The target is a tetratricopeptide repeat protein from Pseudomonas.

Target sequence: MQHWKRTIEQANRCFSLGEWVEARELYLQALALAQVLFERWPDVDEAVAACVISHHNLADLHLSLGQPEESAEYLCAIHQHLLQTMQSKRLTPALREAALRHSSKTYAELLSFISEHGEYPRTHRLLNSSSEHTRSSLQRHSATHSGLFYGAH

Starting minibinder sequence: SRLFTSVLNNLRLSEEQKEVLSDFVDEFDEKLANSPDKDEVAVKFTVYALLFMNGELSAVKEIEKLKEKYVD

Predicted structure:
């Protein structure tokens, strides 16, 4: 947790200063750390939030670099990861429920992306396959994440 | 126990890209299961796998170096 927080904070500082190469490297490290710790993080909401924030901040970086296709890949990757987590019987109920709660944010970000940047083949396929079941559940469990992306406004 | 396999499966790699990395993943999962370096190696591997996913082919050479340092 603390290592991830330091890494994401450093990445956000680089991003705000226009140090794009350094910011990307640090966001990739933050994403990698969140992925490695995902099933072993003591707090399940923090585990999921770290993954979500890392992907979404990379997506924003890629938009700032004029790379919307790469941005879409990160948005799809995290949403798909949460949908798979929700459906995995080998994972704990607590982690699956945290994935469900956070999937409203990842869904909203995909819709916002499509509205602003257009649809990509992978975003289209992902949203069509999942939206009916996920949408009704997500509307009851929306949560605000505290994260460096929010604080970077 | 299959940390590297779990990481590989969570990435949006093509089937060809997964084939390139599968032997590394199997060996890391086998040889590093009880290593104190497992998490550090997994983070480095994941960064290189993300670069490879984005088309940076030199990342595979870095994964080879990682294997040489910690497994071989």
């Amino acid at each position: 947790m603390q290592h991830w927080k330091r890494t994401i904070e450093q990445a956000n500082r680089c991003f705000s200063l226009g140090e794009w190469v350094e910011a990307r490297e640090l966001y990739l490290q933050a994403l990698a750390l969140a992925q490695v710790l995902f099933e072993r993080w003591p707090d399940v909401d923090e585990a999921v939030a770290a993954c979500v924030i890392s992907h979404h901040n990379l997506a924003d970086l890629h938009l700032s670099l004029g790379q919307p296709e790469e941005s879409a890949e990160y948005l799809c990757a995290i949403h798909q990861h949460l949908l798979q987590t929700m459906q995995s019987k080998r994972l704990t109920p607590a982690l699956r429920e945290a994935a469900l709660r956070h999937s409203s944010k990842t869904y909203a970000e995909l819709l916002s992306f499509i509205s602003e940047h257009g649809e990509y083949p992978r975003t289209h396929r992902l949203l069509n396959s999942s939206s009916e079941h996920t949408r009704s559940s997500l509307q009851r469990h929306s949560a605000t994440h505290s994260g460096l992306f929010y604080g970077a406004h | 126990s299959r940390l590297f396999t779990s990481v590989l499966n969570n990435l949006r790699l093509s089937e060809e890209q997964k084939e390139v990395l599968s032997d590394f993943v199997d060996e890391f999962d086998e040889k590093l299961a009880n290593s104190p370096d497992k998490d550090e190696v997994a983070v480095k591997f994941t960064v290189y796998a993300l670069l490879f996913m984005n088309g940076e082919l030199s990342a595979v050479k870095e994964i080879e170096k990682l294997k040489e340092k910690y497994v071989d």

All structures and effects on binding described here are computed, not measured.

The first candidate, Val47Leu with Leu50Val in the binder's third helix, is predicted to engage the target far less strongly than the starting design. Val47 originally rests against target Gln29, and Leu50 against target Leu28. The candidate yields no reliable bound structure, so contacts cannot explain the loss. The starting sequence remains the working design.

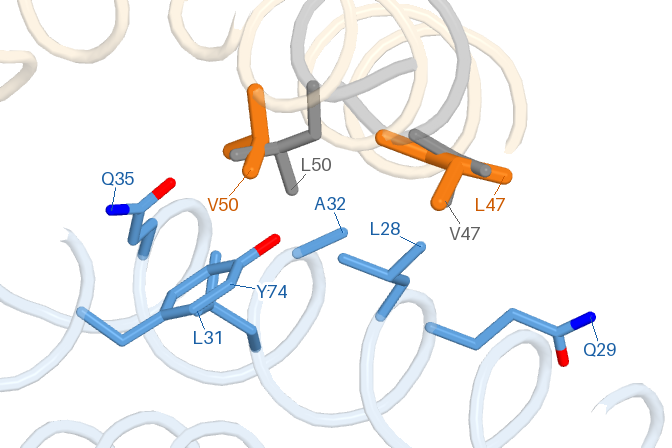
Val47Leu and Leu50Val near target Leu28 and Gln29, with old side chains in gray, new ones in orange and target residues in blue. Only one of the repeated predictions is pictured each time, with dashes for its possible hydrogen bonds; the text follows the consensus of the predictions, so the two can differ.

Relative to the working design, Ser6Asp in the first helix makes the predicted interaction far weaker. Ser6 only grazes target Glu39 and Arg90. Aspartate forms a salt bridge with Arg90 but brings its negative charge close to Glu39, and that repulsion may outweigh the new pairing. Ser6 stays.

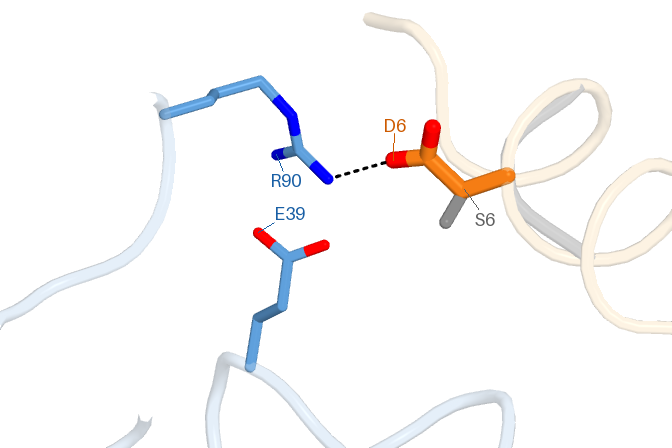
Ser6Asp beside target Glu39 and Arg90.

Introducing Asn54Glu in the third helix is expected to raise binding. Asn54 hydrogen-bonds to target Tyr74. The longer glutamate keeps that bond, lies against the tyrosine and adds a salt bridge to target Arg24, gains that apparently offset the like charge of nearby target Glu70. The mutation joins the working design.

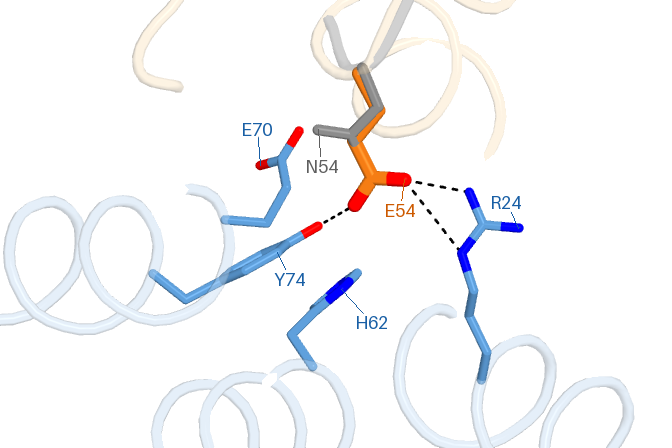
Asn54Glu among target Arg24, His62, Glu70 and Tyr74.

The Leu51Lys candidate, also altered in the third helix, is predicted to engage the target more strongly than the working design. Leu51 touches target Leu28. Lysine preserves this contact, plausibly through its hydrocarbon stem, while its charged tip pairs with target Glu25. That salt bridge is the likely benefit, and Lys51 is carried forward.

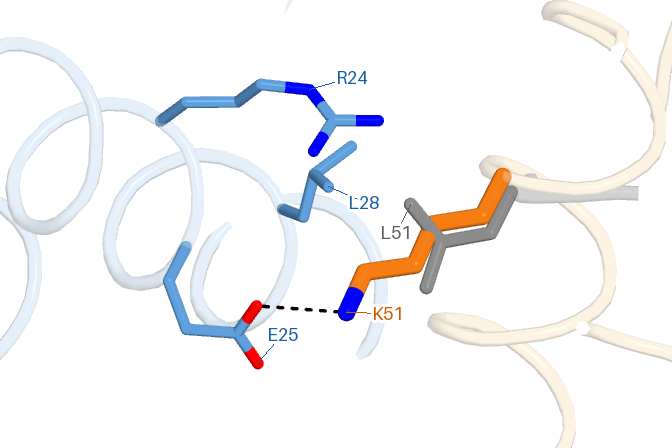
Leu51Lys with target Arg24, Glu25 and Leu28.

Together, Ala42Val and Glu54Asp in the third helix make the modelled interaction far weaker. Binder residue 42 still meets target Val36, and Asp54 retains target Arg24 and Tyr74 but lacks the hydrogen bond that Glu54 now makes to target His62. Binder Leu3 and Asp39 also lose target Val36, and binder Val43 loses target Ala32. Extra bulk at 42 or shorter reach at 54 could shift the binder, and neither mutation is kept.

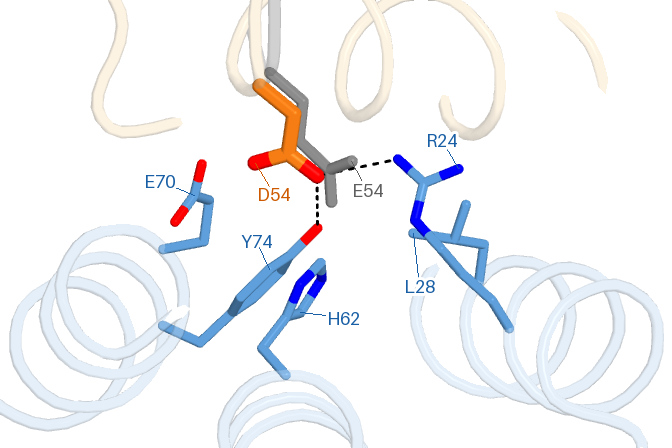
Glu54Asp with target Arg24, His62 and Tyr74.

Introducing Lys51Tyr is expected to lower binding. The tyrosine lies against target Arg24 and Leu28 but gives up the salt bridge to target Glu25, and other contacts lapse, including the bond from binder Glu54 to target His62. Aromatic packing seems a poor substitute for positive charge here, so Lys51 remains.

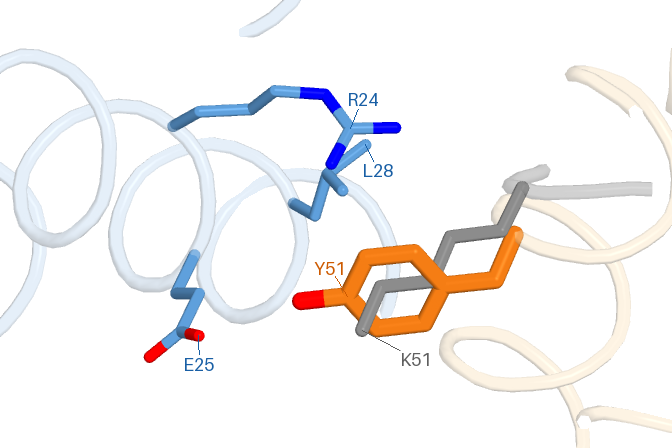
Lys51Tyr near target Arg24, Glu25 and Leu28.

The Ser6Gln candidate is predicted to engage the target about as strongly as the working design. Like serine, the neutral glutamine makes only marginal contact with target Glu39 and Arg90, suggesting that extra length alone offers little here. It is not adopted.

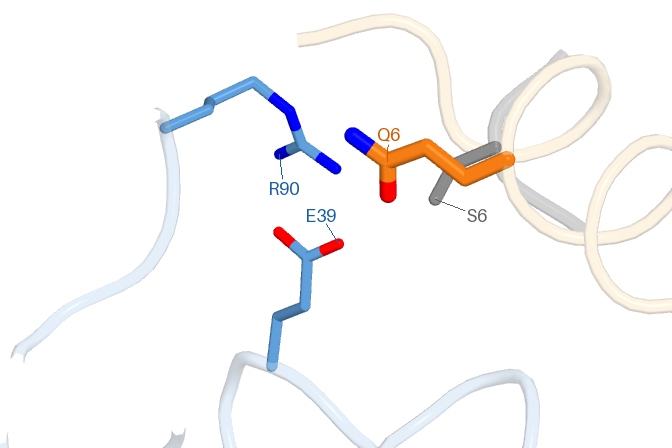
Ser6Gln alongside target Glu39 and Arg90.

Relative to the working design, Thr46Val with Val47Tyr in the third helix makes the computed interaction neither clearly stronger nor weaker. Binder residue 46 sits against target Ala32 either way. Tyr47 keeps the valine's contacts with target Leu28 and Gln29 and adds a hydrogen bond to target Glu25, but binder Asp39 and Lys51 part from target Val36 and Leu28, respectively. Gains and losses may cancel, and the pair is set aside.

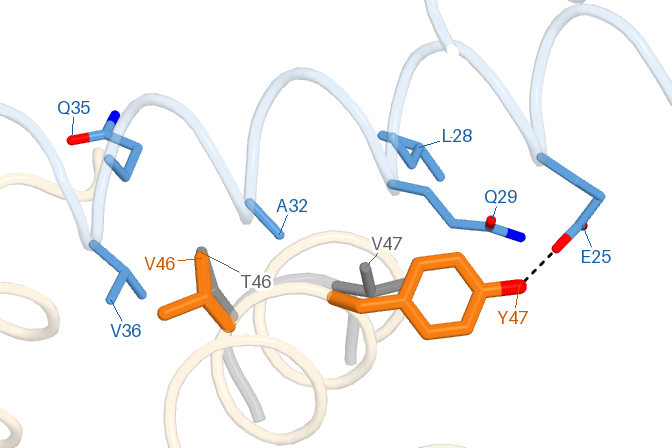
Thr46Val and Val47Tyr with target Glu25, Leu28, Gln29 and Ala32.

Introducing Arg12Ile, in the loop after the first helix, is expected to leave binding essentially intact. Arg12 contacts target Ala77, Gln80 and Arg122, hydrogen-bonding to Gln80 but placing like charges together at Arg122. Isoleucine trades that bond and the repulsion for contact with target Cys76 and a backbone hydrogen bond to Arg122. The exchange appears even and is not retained.

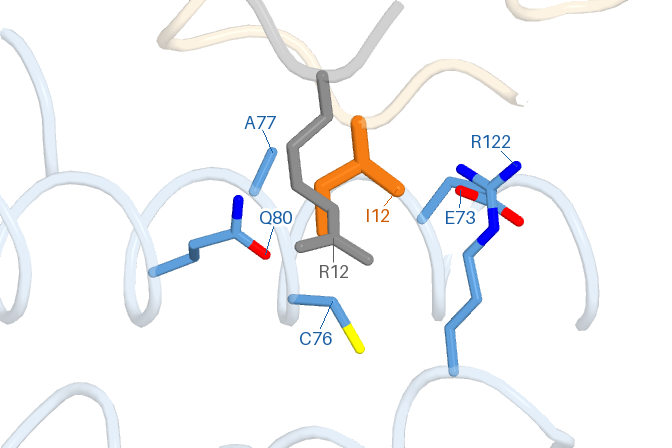
Arg12Ile among target Cys76, Ala77, Gln80 and Arg122.

The candidate combining Ser6Arg and Arg12Gly is predicted to engage the target more strongly than the working design. Where serine scarcely reached, Arg6 lies along target Glu39 and forms a salt bridge with it, despite the nearby positive charge of target Arg90. Gly12 gives up most of the arginine's contacts but removes the like charge beside target Arg122. Binder Leu11 also gains target Gln35, and binder Lys51 gains target Arg24. Either mutation could be responsible, and both are carried forward.

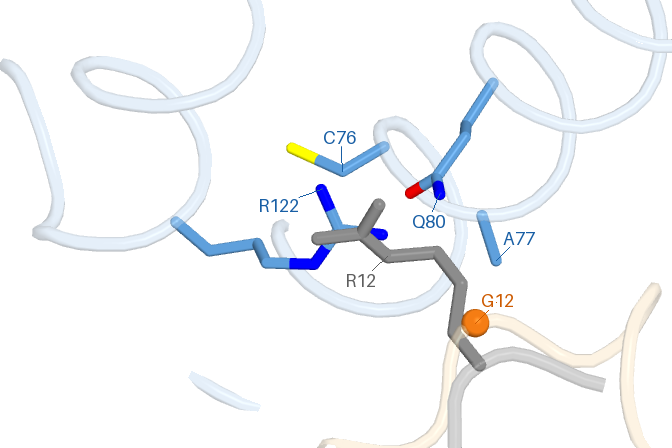
Arg12Gly near target Ala77, Gln80 and Arg122.

Against this updated working design, Glu54Gln leaves the modelled interaction about equally strong. Glutamine loses the salt bridge to target Arg24 and the contacts with target His62, but keeps target Tyr74 and hydrogen-bonds to target Glu73 and the backbone of target Glu70. Given the results with the shorter asparagine and aspartate, reach may matter more than charge here. Glu54 stays.

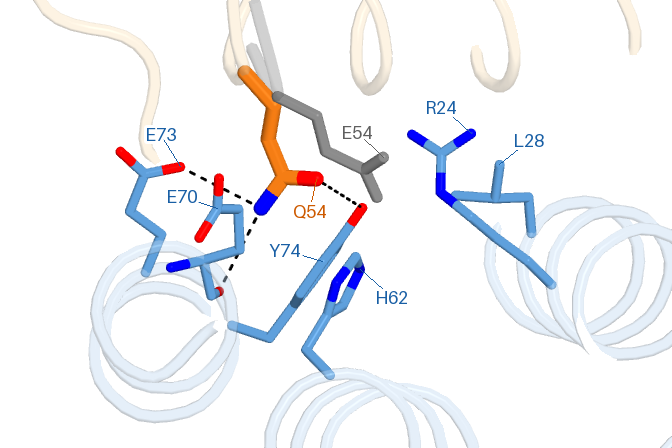
Glu54Gln with target Arg24, His62, Glu70, Glu73 and Tyr74.

Introducing Val43Leu and Lys51Asn in the third helix is expected to lower binding sharply. Val43 meets target Ala32, Leu33 and Val36, whereas leucine misses Val36. Asn51 hydrogen-bonds to target Arg24 but loses target Glu25 and Leu28. The binder's first helix sheds contacts while its Met53 and Leu57 gain some around target Glu73, suggesting a shifted pose. The two effects cannot be separated, and the pair is dropped.

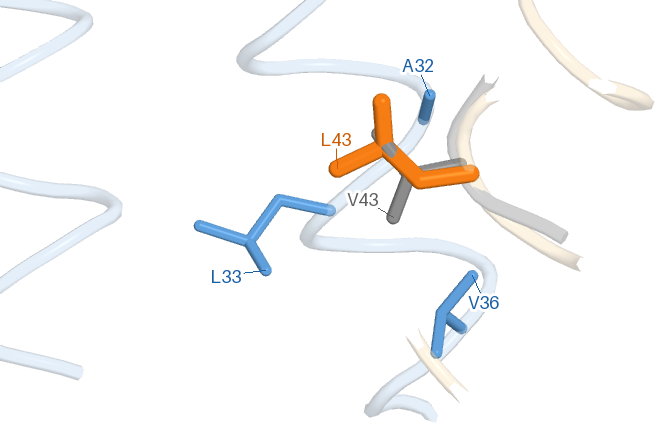
Val43Leu facing target Ala32, Leu33 and Val36.

The candidate with Arg6His and Val47Asn is predicted to engage the target far less strongly than the working design. Its placement on the target is too uncertain to assign contacts. Mostly neutral histidine would probably forfeit the salt bridge to target Glu39, and polar asparagine may suit the valine's site on target Leu28 and Gln29 poorly. Neither is kept.

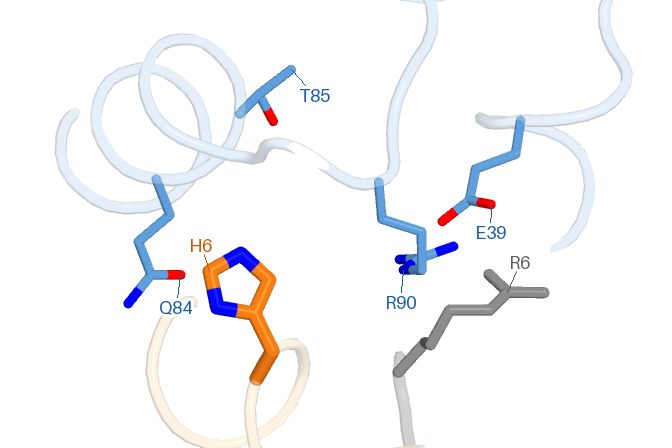
Arg6His, superimposed on the working design's pose, near target Glu39 and Arg90.

Relative to the working design, Leu11Thr in the first helix with Leu50Phe in the third makes little difference to the predicted interaction. Thr11 loses the leucine's contact with target Gln35, which binder Thr46 picks up. Phe50 keeps target Leu31 and exchanges target Leu28 for Tyr74. Packing seems to be redistributed without net benefit, and both leucines remain.

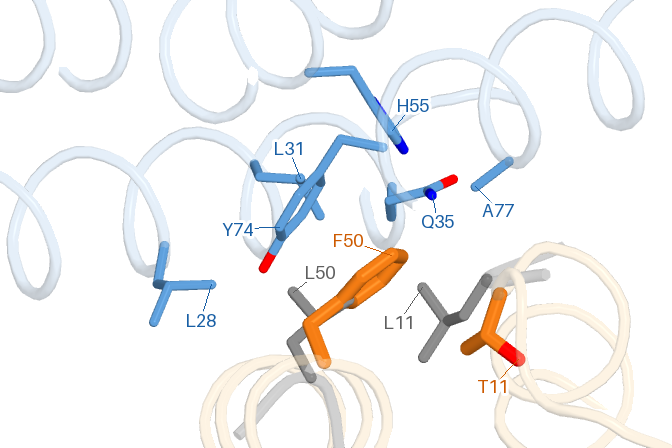
Leu11Thr and Leu50Phe with target Leu28, Leu31, Gln35 and Tyr74.

Introducing Arg6Gly and Lys51Thr is expected to lower binding greatly. Gly6 has no stable target contact, and Thr51 only brushes target Arg24 and Leu28, so the salt bridges to target Glu39 and Glu25 both disappear. Binder Leu3 and Val7 also lose their packing. New contacts from binder Met53, Leu57 and Lys61 to target Glu73, Glu70 and Glu69 apparently cannot compensate, and the working design stands.

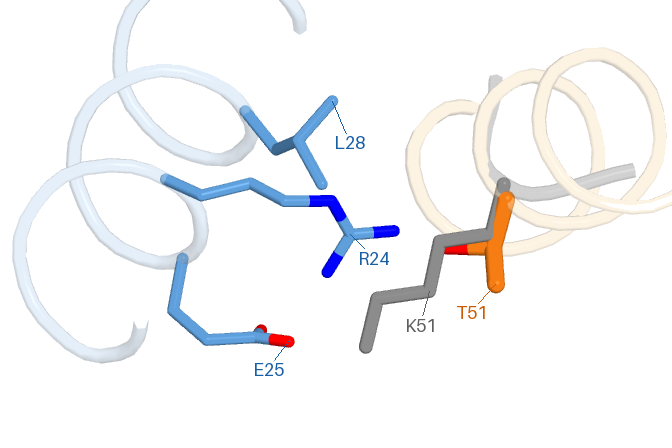
Lys51Thr beside target Arg24, Glu25 and Leu28.

The Met53Arg candidate, changed in the third helix, is predicted to engage the target about as strongly as the working design. Arginine keeps the methionine's contact with target Tyr74, touches target Glu73 and forms a salt bridge with target Glu70. Lost packing by binder Val7 and Lys51 may offset these additions. Met53 is retained.

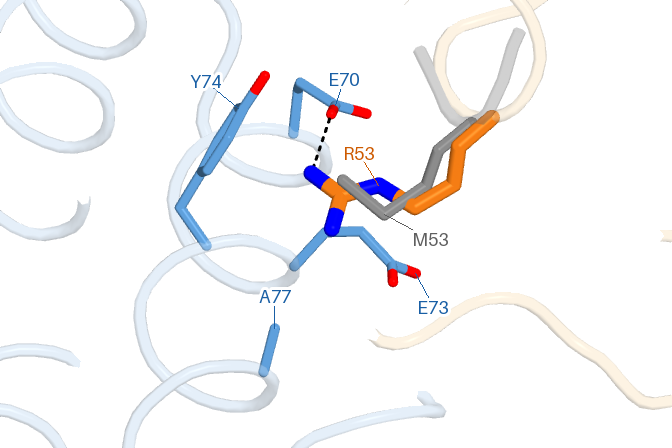
Met53Arg near target Glu70, Glu73 and Tyr74.

Relative to the working design, Val43Met makes the computed interaction neither appreciably stronger nor weaker. The flexible methionine covers target Ala32, Leu33 and Val36 as valine does, although binder Val7 and Ala42 lose touch with Val36. This nonpolar patch seems to accept the longer chain without rewarding it, so Val43 stays.

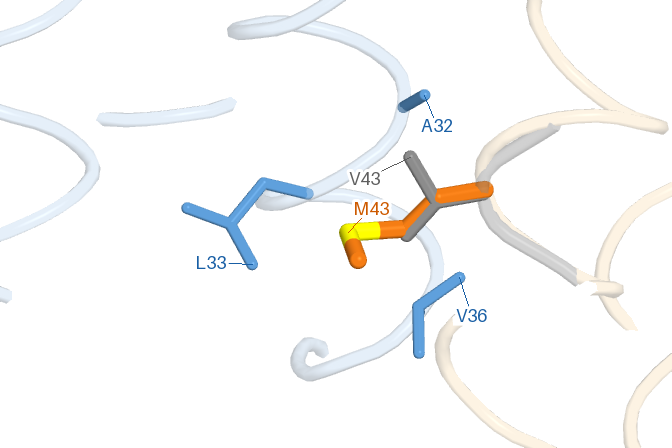
Val43Met with target Ala32, Leu33 and Val36.

Introducing Lys51Arg is expected to leave binding about the same. Arginine preserves the salt bridge to target Glu25 while losing the lysine's packing against target Arg24 and Leu28. This supports the inference that the charge pair is what matters most at this position. Lys51 is kept.

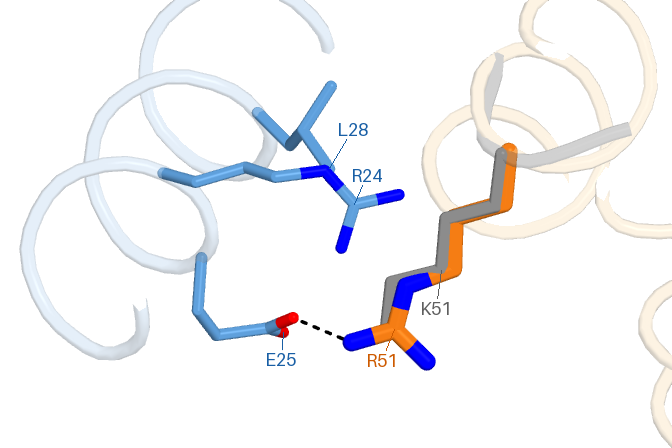
Lys51Arg alongside target Arg24, Glu25 and Leu28.

The best design overall carries Ser6Arg, Arg12Gly, Leu51Lys and Asn54Glu. It is predicted to bind far more strongly than the starting design, and its interface is modelled with confidence.

Final sequence: SRLFTRVLNNLGLSEEQKEVLSDFVDEFDEKLANSPDKDEVAVKFTVYALKFMEGELSAVKEIEKLKEKYVD

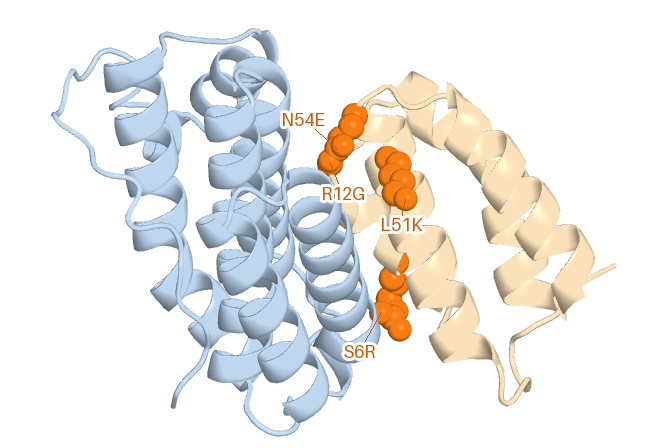
The whole final complex, with the target in pale blue, the binder in pale orange and side chains that differ from the start as orange spheres.

The predictions favor a largely nonpolar face on the binder's third helix, where Ala42, Val43, Thr46, Val47 and Leu50 cover the target helix from Leu28 to Val36. Binder Leu3, Val7 and Leu11 extend this packing, while binder Asn10, Asp39 and Glu56 make polar contacts with target His81, Arg40 and Arg24, respectively. Methionine at binder position 43 is tolerated, as are aromatic rings at 47 or 50 in the pairs tested, but none brings a predicted gain.

Around this core, the predictions favor lysine or arginine at binder position 51 to pair with target Glu25, and glutamate or glutamine at 54 to both pack against and hydrogen-bond to target Tyr74. Arginine at 6, facing target Glu39, is favored in combination with glycine at 12. They disfavor aspartate at 6 and uncharged residues at 51. The combinations that alter the core with Val42, Leu43, Leu47, Asn47 or Val50 in the binder also fare poorly, although none of these substitutions is tested alone.